Fitting a Helical Minibinder to an Archaeal Nickel-Responsive Regulator

How do you cover an oily surface that has charges around its edge? This site on an archaeal nickel-responsive regulator sets leucines and isoleucines beside arginines and lysines, so a binder must reckon with both shape and charge. All structures and outcomes here are model predictions, and experiments might disagree.

Target sequence: MSTTVEIKGEFETKIKQLIDAGLYGNIAEAVRDALRHLLKDYDPKEIAVALYKQEKISLAKAASIAGVSLTAMKKILMEKGINPRLGVEGVRELNEDYEALKGTED

Starting binder: SPIVEAAEAGLEAIKEKAKENGMSEKEFAKAIEAAIILIIELVYKGKVSEEEKEELLDALEAFIEELQRELNQ

Predicted structure:
Amino acid sequence: MSTTVEIKGEFETKIKQLIDAGLYGNIAEAVRDALRHLLKDYDPKEIAVALYKQEKISLAKAASIAGVSLTAMKKILMEKGINPRLGVEGVRELNEDYEALKGTED
Amino acid sequence: SPIVEAAEAGLEAIKEKAKENGMSEKEFAKAIEAAIILIIELVYKGKVSEEEKEELLDALEAFIEELQRELNQ
């Protein structure tokens, strides 16, 4: 039985529902209360993983929130099946840099 | 409290950026998300007390209320 909850989905869904319903007068309290529950119910590693998975924070910020090194954060993400090296753009950029350097040596 | 002051400064910067871009429902949602992430980072990086946590949540609520006034103009 899973205890995992999708943190980011809940925030964005709740905000969009309030905006769509025209209930702007209540959104400040709703966000405050949702964040209080998030901080109470999840540890910082869980929060960092969720935000990173949704592509809302960098690996460095995820490590900062989780209170761990970049290397430790990569391990945490990999253990949860999230591939930290696959910001697809980042992998492409690194490979292109390598090929360019290889060409200039010759 | 220094951490609450840092939060208020960060929230003010987020508000000014949103105003520069033109307050729309999209900018409003983006500003709220940025503010939430800022508060999360301050809570954990700052190792705040429960009282400081509530003060940060109060600051977030006030920030959103102010942003709503800008959206409604």
């Amino acid at each position: 039985m899973s205890t995992t909850v999708e943190i980011k989905g809940e925030f964005e869904t709740k905000i969009k529902q309030l905006i769509d319903a025209g209930l702007y007068g209540n959104i400040a309290e709703a966000v405050r209360d949702a964040l209080r529950h998030l901080l109470k119910d999840y540890d910082p590693k869980e929060i960092a993983v969720a935000l990173y998975k949704q592509e809302k924070i960098s690996l460095a910020k995820a490590a900062s929130i989780a209170g761990v090194s970049l290397t430790a954060m990569k391990k945490i993400l990999m253990e949860k099946g999230i591939n930290p090296r696959l910001g697809v753009e980042g992998v492409r950029e690194l490979n292109e840099d390598y090929e360019a350097l290889k060409g200039t040596e010759d | 409290s220094p951490i609450v002051e840092a939060a208020e400064a960060g929230l003010e910067a987020i508000k000014e950026k949103a105003k520069e871009n033109g307050m729309s429902e999209k900018e409003f949602a983006k500003a709220i998300e940025a503010a939430i992430i800022l508060i999360i980072e301050l809570v954990y990086k700052g190792k705040v007390s429960e009282e400081e946590k509530e003060e940060l949540l109060d600051a977030l609520e006030a920030f959103i209320e102010e942003l709503q006034r800008e959206l409604n103009q």

Each step mutates the parent sequence, the best binder so far, whose second and third helices face the target.

We begin with p.Ile40Phe + p.Leu57Trp. Ile40 lies against the target's Leu35, Ile47 and Ile65, and Leu57 against its Arg32, Leu35 and Arg36. If I introduce both mutations, does predicted binding go down? Yes, sharply. No reliable complex emerges, perhaps because one or both rings are too bulky.

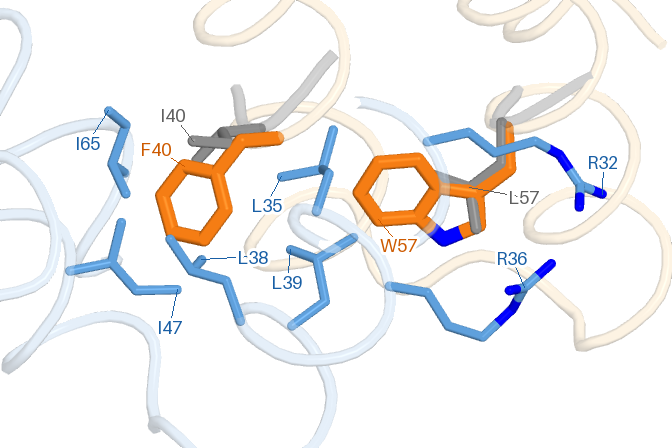
Mutations p.Ile40Phe + p.Leu57Trp overlaid on the parent pose near target Leu35 and Ile47, with old side chains gray, new ones orange and target residues blue. In every panel, a dashed line is a polar contact in that particular model; a bond that most other predictions lack is treated as absent in the text.

Binder Asp58, next to Leu57, forms a salt bridge with target Arg32. Does p.Leu57Tyr + p.Asp58Asn make a better binder in the model? No, a far worse one, with no dependable placement. Tyrosine may fit poorly where leucine sat, though this step cannot separate the mutations.

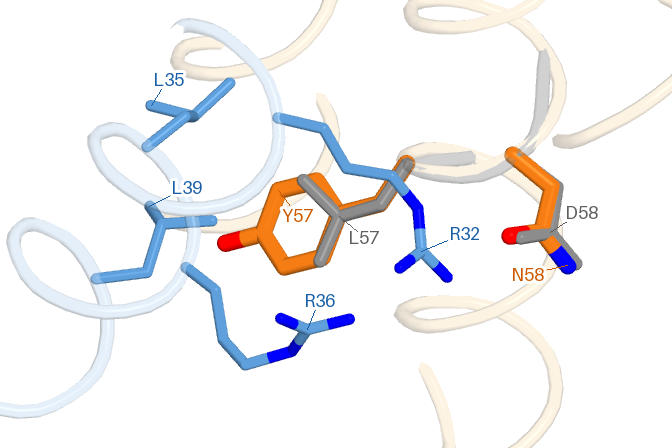
Mutations p.Leu57Tyr + p.Asp58Asn overlaid on the parent pose near target Arg32 and Arg36.

Binder Glu41 pairs with target Lys61 and hydrogen-bonds to target Ser64, while binder Glu61 pairs with target Arg32. Would p.Glu41Ile + p.Glu61Leu be expected to bind better or worse than the parent sequence? Much worse. The docking becomes uncertain, plausibly because hydrocarbon cannot replace either charge pair.

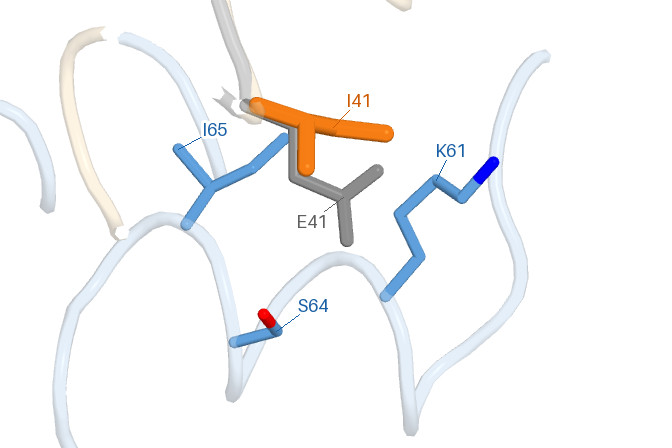
Mutation p.Glu41Ile overlaid on the parent pose near target Lys61 and Ser64.

Binder Ile37 touches target Ile57, and binder Leu71 grazes target Tyr24. If I introduce p.Ile37Leu + p.Leu71Ile, does computed binding fall? Yes, it drops. Leu37 meets the target's Leu51 and Lys56, Ile71 brushes its Leu23, and neighboring contacts rearrange. Branching alone may alter how the helices settle.

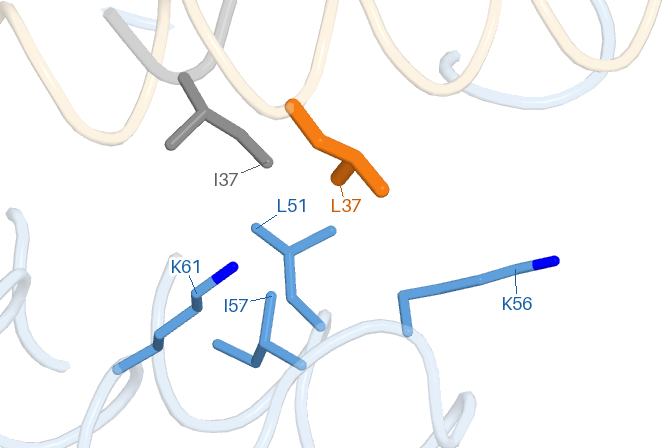
Mutation p.Ile37Leu beside target Leu51, Lys56 and Ile57.

Binder Ile40 and Leu57 both touch target Leu35. Does p.Ile40Glu + p.Leu57Asn improve the predicted binding? No, it is far worse, and no convincing pose remains. Burying polar groups probably costs them their water without supplying new partners.

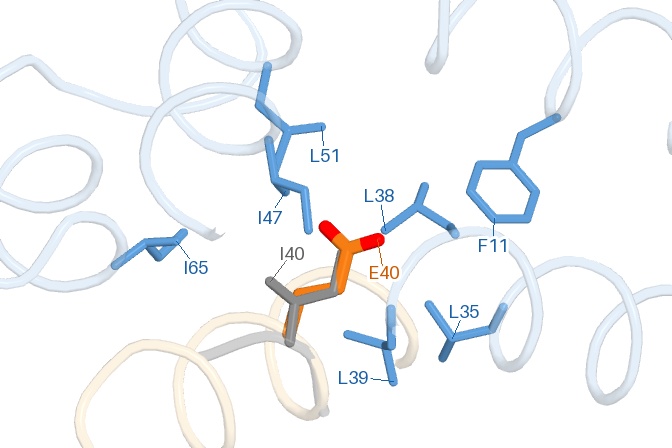
Mutation p.Ile40Glu overlaid on the parent pose near target Leu35, Ile47 and Ile65.

Binder Tyr44 nestles among the target's Leu39, Pro44, Ile47 and Ile65, while binder Lys45 skims its Ser64. Should p.Tyr44Phe + p.Lys45Gly bind better or worse in the model? Better, and both mutations are kept. Phe44 retains the same neighbors, and Gly45 still barely reaches Ser64. An oily pocket may prefer a ring without a hydroxyl, but glycine could also contribute.

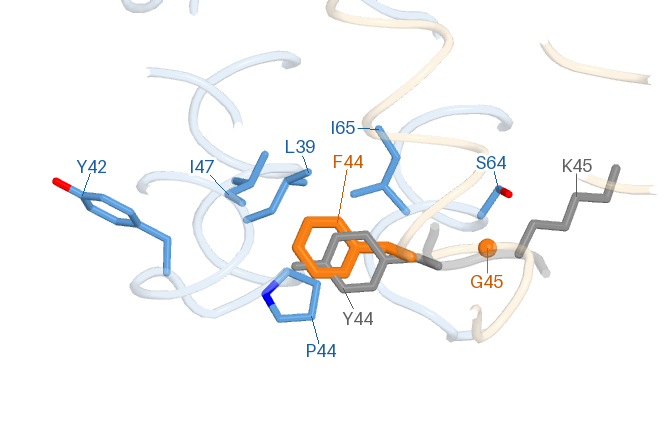
Mutations p.Tyr44Phe + p.Lys45Gly near target Leu39, Pro44 and Ser64.

Binder Leu60 only just reaches the target's Val31 and Leu35. If I introduce p.Leu60Phe, does predicted binding go down? No, it goes up, and Phe60 joins the parent sequence. The ring rests against both residues and target Arg32, apparently filling space that leucine left empty.

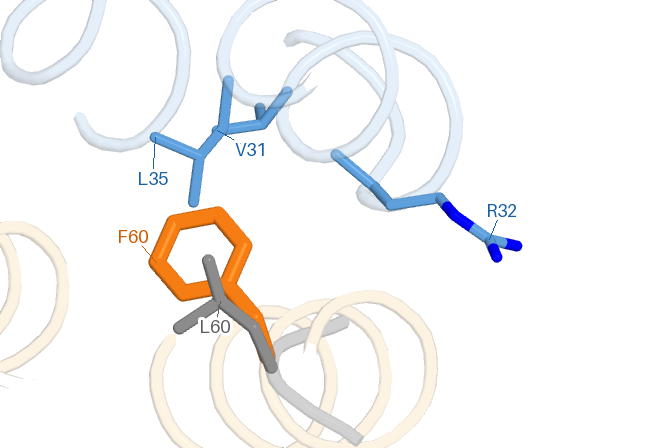
Mutation p.Leu60Phe beside target Val31, Arg32 and Leu35.

Binder Ala29 grazes target Ile19, and binder Glu41 now leans on target Lys61. Does p.Ala29Phe + p.Glu41Arg give a better predicted binder? No, a much worse one. Phe29 reaches the target's Ile15 and Ile27, but Arg41 sets a positive charge beside Lys61. Repulsion is one plausible cause.

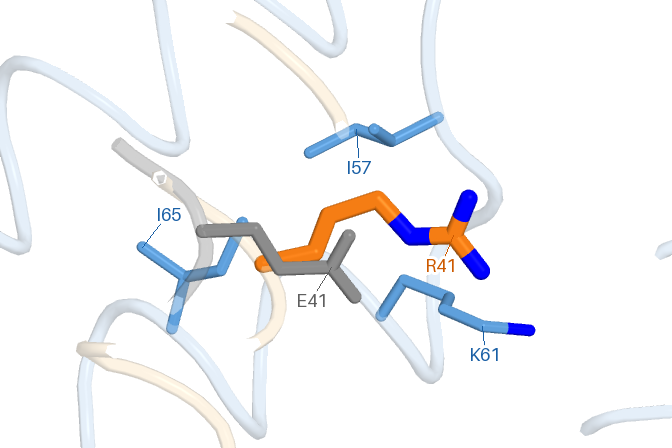
Mutation p.Glu41Arg beside target Lys61 and Ile65.

Binder Glu33 touches target Ile19 and forms a salt bridge with target Lys56. Would p.Glu33Thr be predicted to bind better or worse than its parent? Far worse. Threonine scarcely reaches Ile19 and loses the bridge, suggesting that length and negative charge both serve this position.

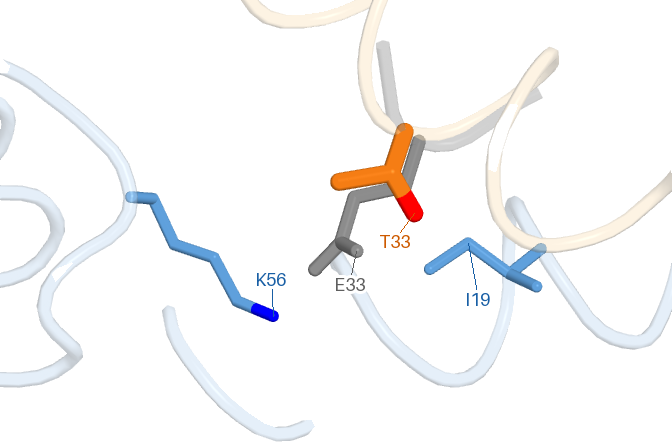
Mutation p.Glu33Thr beside target Ile19 and Lys56.

Binder Leu57 and Glu61 both lie against target Arg32, the glutamate forming a salt bridge. If I introduce p.Leu57Ser + p.Glu61Tyr, does modelled binding decline? Yes, steeply. The variant cannot be placed with confidence; lost packing, lost charge or both could explain it.

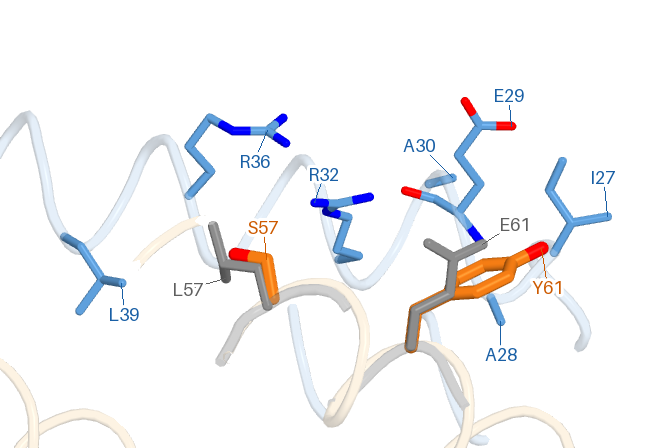
Mutations p.Leu57Ser + p.Glu61Tyr overlaid on the parent pose near target Ala28, Arg32 and Arg36.

Binder Glu33 still pairs with target Lys56, and binder Phe44 occupies the pocket by target Leu39. Does p.Glu33Arg + p.Phe44Tyr raise the computed affinity? No, it lowers it greatly. Tyr44 adds a hydrogen bond to the Leu39 backbone, but Arg33 confronts Lys56 with like charge. Given the threonine result, position 33 is the likelier cause.

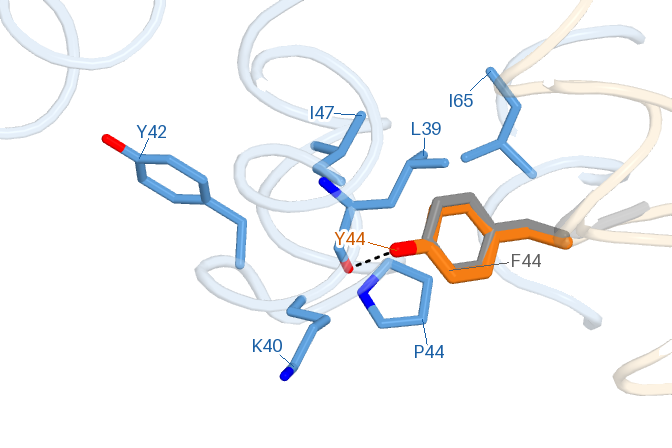
Mutation p.Phe44Tyr beside target Leu39, Pro44 and Ile47.

Binder Ile39 contacts target Leu35, and binder Leu71 brushes target Leu23. Should we expect p.Ile39Phe + p.Leu71Phe to bind better or worse? Worse. Phe39 also reaches target Leu39, and Phe71 settles on Leu23, while contacts with target Gly22 and Ala28 disappear elsewhere. The rings may nudge the helices out of place.

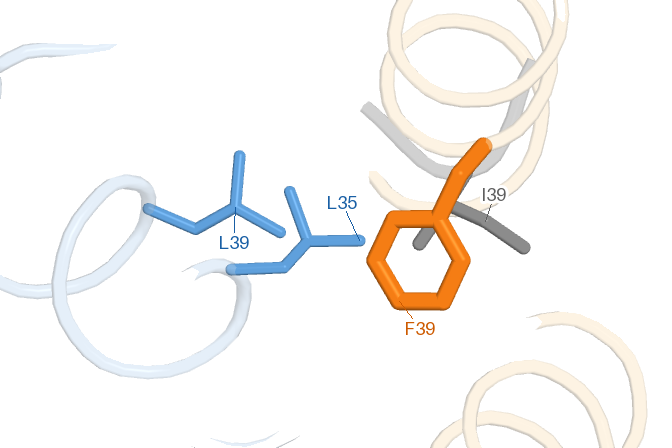
Mutation p.Ile39Phe beside target Leu35 and Leu39.

Binder Ala29 and Leu71 barely meet the target's Ile19 and Leu23, respectively. If I introduce p.Ala29Glu + p.Leu71Gln, does predicted binding drop? No, it rises, and both are carried forward. Gln71 hydrogen-bonds to the Leu23 backbone, and binder Ile36 picks up target Ile15. These gains may outweigh placing Glu29 near the similarly charged target Asp20.

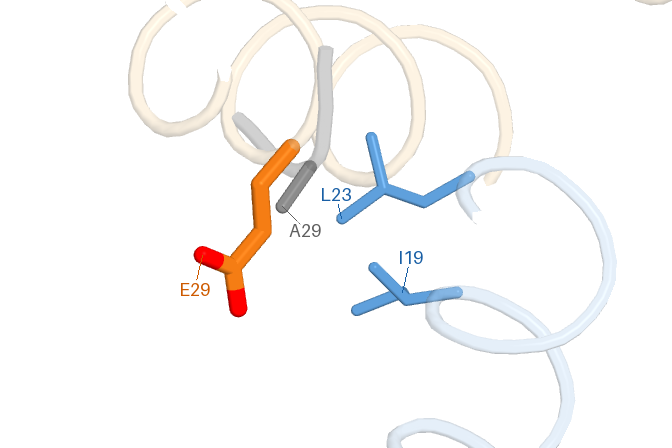
Mutation p.Ala29Glu beside target Ile19 and Leu23.

Binder Ile32 covers the target's Ile19, Gly22 and Leu23. Does p.Ile32Gln make a better binder by prediction? No, a far worse one. Glutamine hydrogen-bonds to the backbone of target Leu18 and Ile19, but leaves Leu23, and binder Ile36 loses target Ile15 and Ile19. The new bonds seem poor compensation for hydrophobic packing.

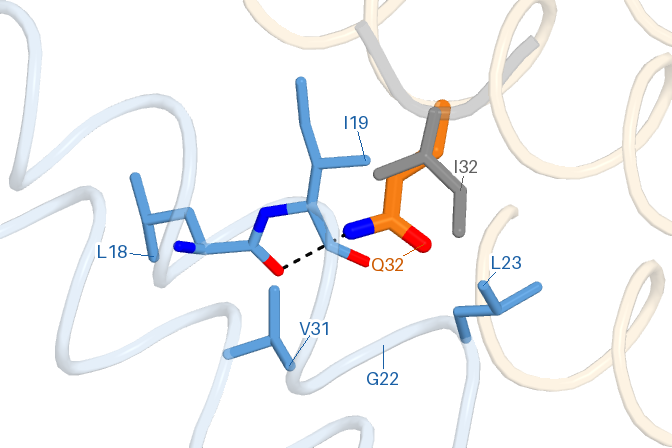
Mutation p.Ile32Gln beside target Leu18, Ile19 and Leu23.

Binder Glu25 touches target Leu23 and hydrogen-bonds to target Tyr24. Would p.Glu25Asp bind better or worse in the model? Neither; about the same, so the parent sequence stays. The shorter acid keeps Leu23 but loses Tyr24, suggesting that bond contributes little.

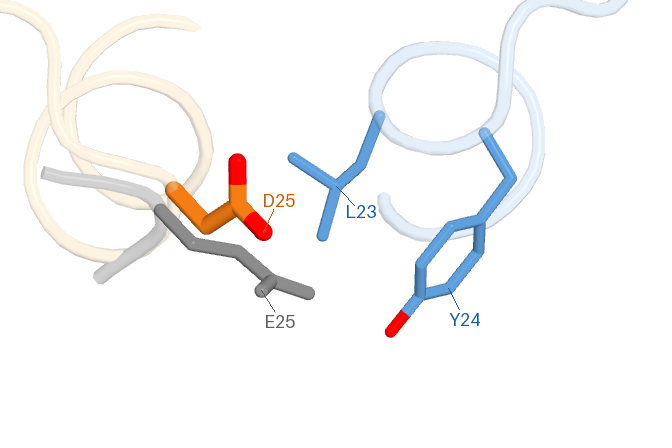
Mutation p.Glu25Asp beside target Leu23 and Tyr24.

Binder Phe44 fills the pocket by target Pro44, and binder Asp58 pairs with target Arg32. If I introduce p.Phe44Leu + p.Asp58Gly, does predicted binding go down? No, it holds roughly steady, and the parent sequence is retained. Leu44 keeps the same pocket contacts, while Gly58 gives up the bridge. Other binder acids near Arg32 may make Asp58 dispensable.

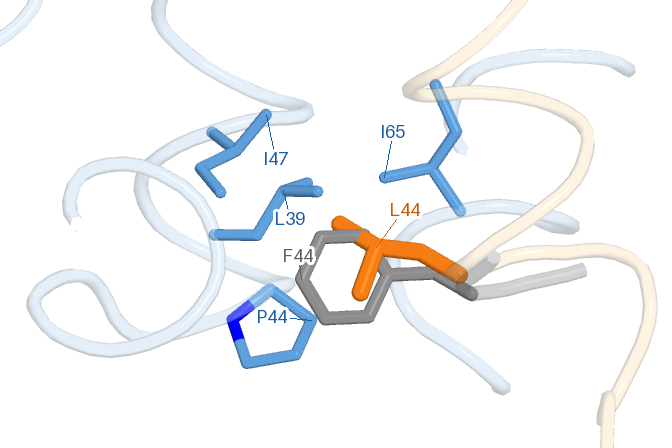
Mutation p.Phe44Leu beside target Leu39, Pro44, Ile47 and Ile65.

The best design carries p.Ala29Glu + p.Tyr44Phe + p.Lys45Gly + p.Leu60Phe + p.Leu71Gln. It has a confidently modelled interface and is predicted to bind far better than the starting binder.

Final binder: SPIVEAAEAGLEAIKEKAKENGMSEKEFEKAIEAAIILIIELVFGGKVSEEEKEELLDAFEAFIEELQREQNQ

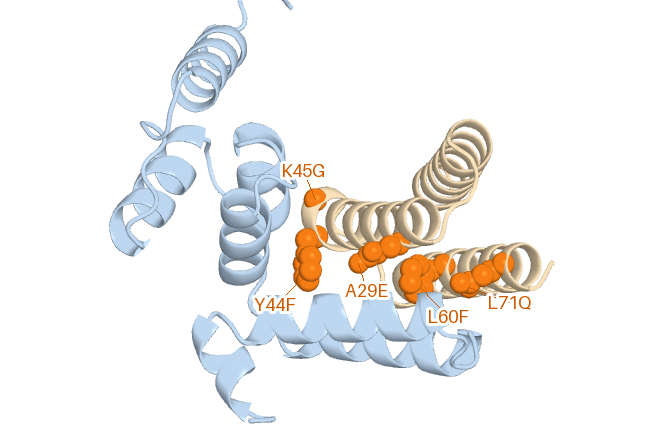
The final complex, with the target pale blue, the binder pale orange and side chains that differ from the start as orange spheres.

So what does this target want? The predictions favor a hydrophobic center: isoleucine at binder position 32 over target Ile19 and Leu23, phenylalanine at 60 over target Val31 and Leu35, and phenylalanine or perhaps leucine at 44 in the pocket by target Ile47. They also favor keeping the binder's aliphatic Ile40 and Leu57, although these were only changed in paired mutations.

Around that center, the model prefers binder glutamates facing the target's positive charges, most clearly at 33 opposite Lys56, and probably at 41 opposite Lys61 and 61 opposite Arg32. Binder Gln71 may help by bonding to the target backbone, while positions 25 and 58 appear more forgiving. The predictions argue against arginines facing target lysines, polar groups in the oily center, and large rings where an aliphatic side chain already fits.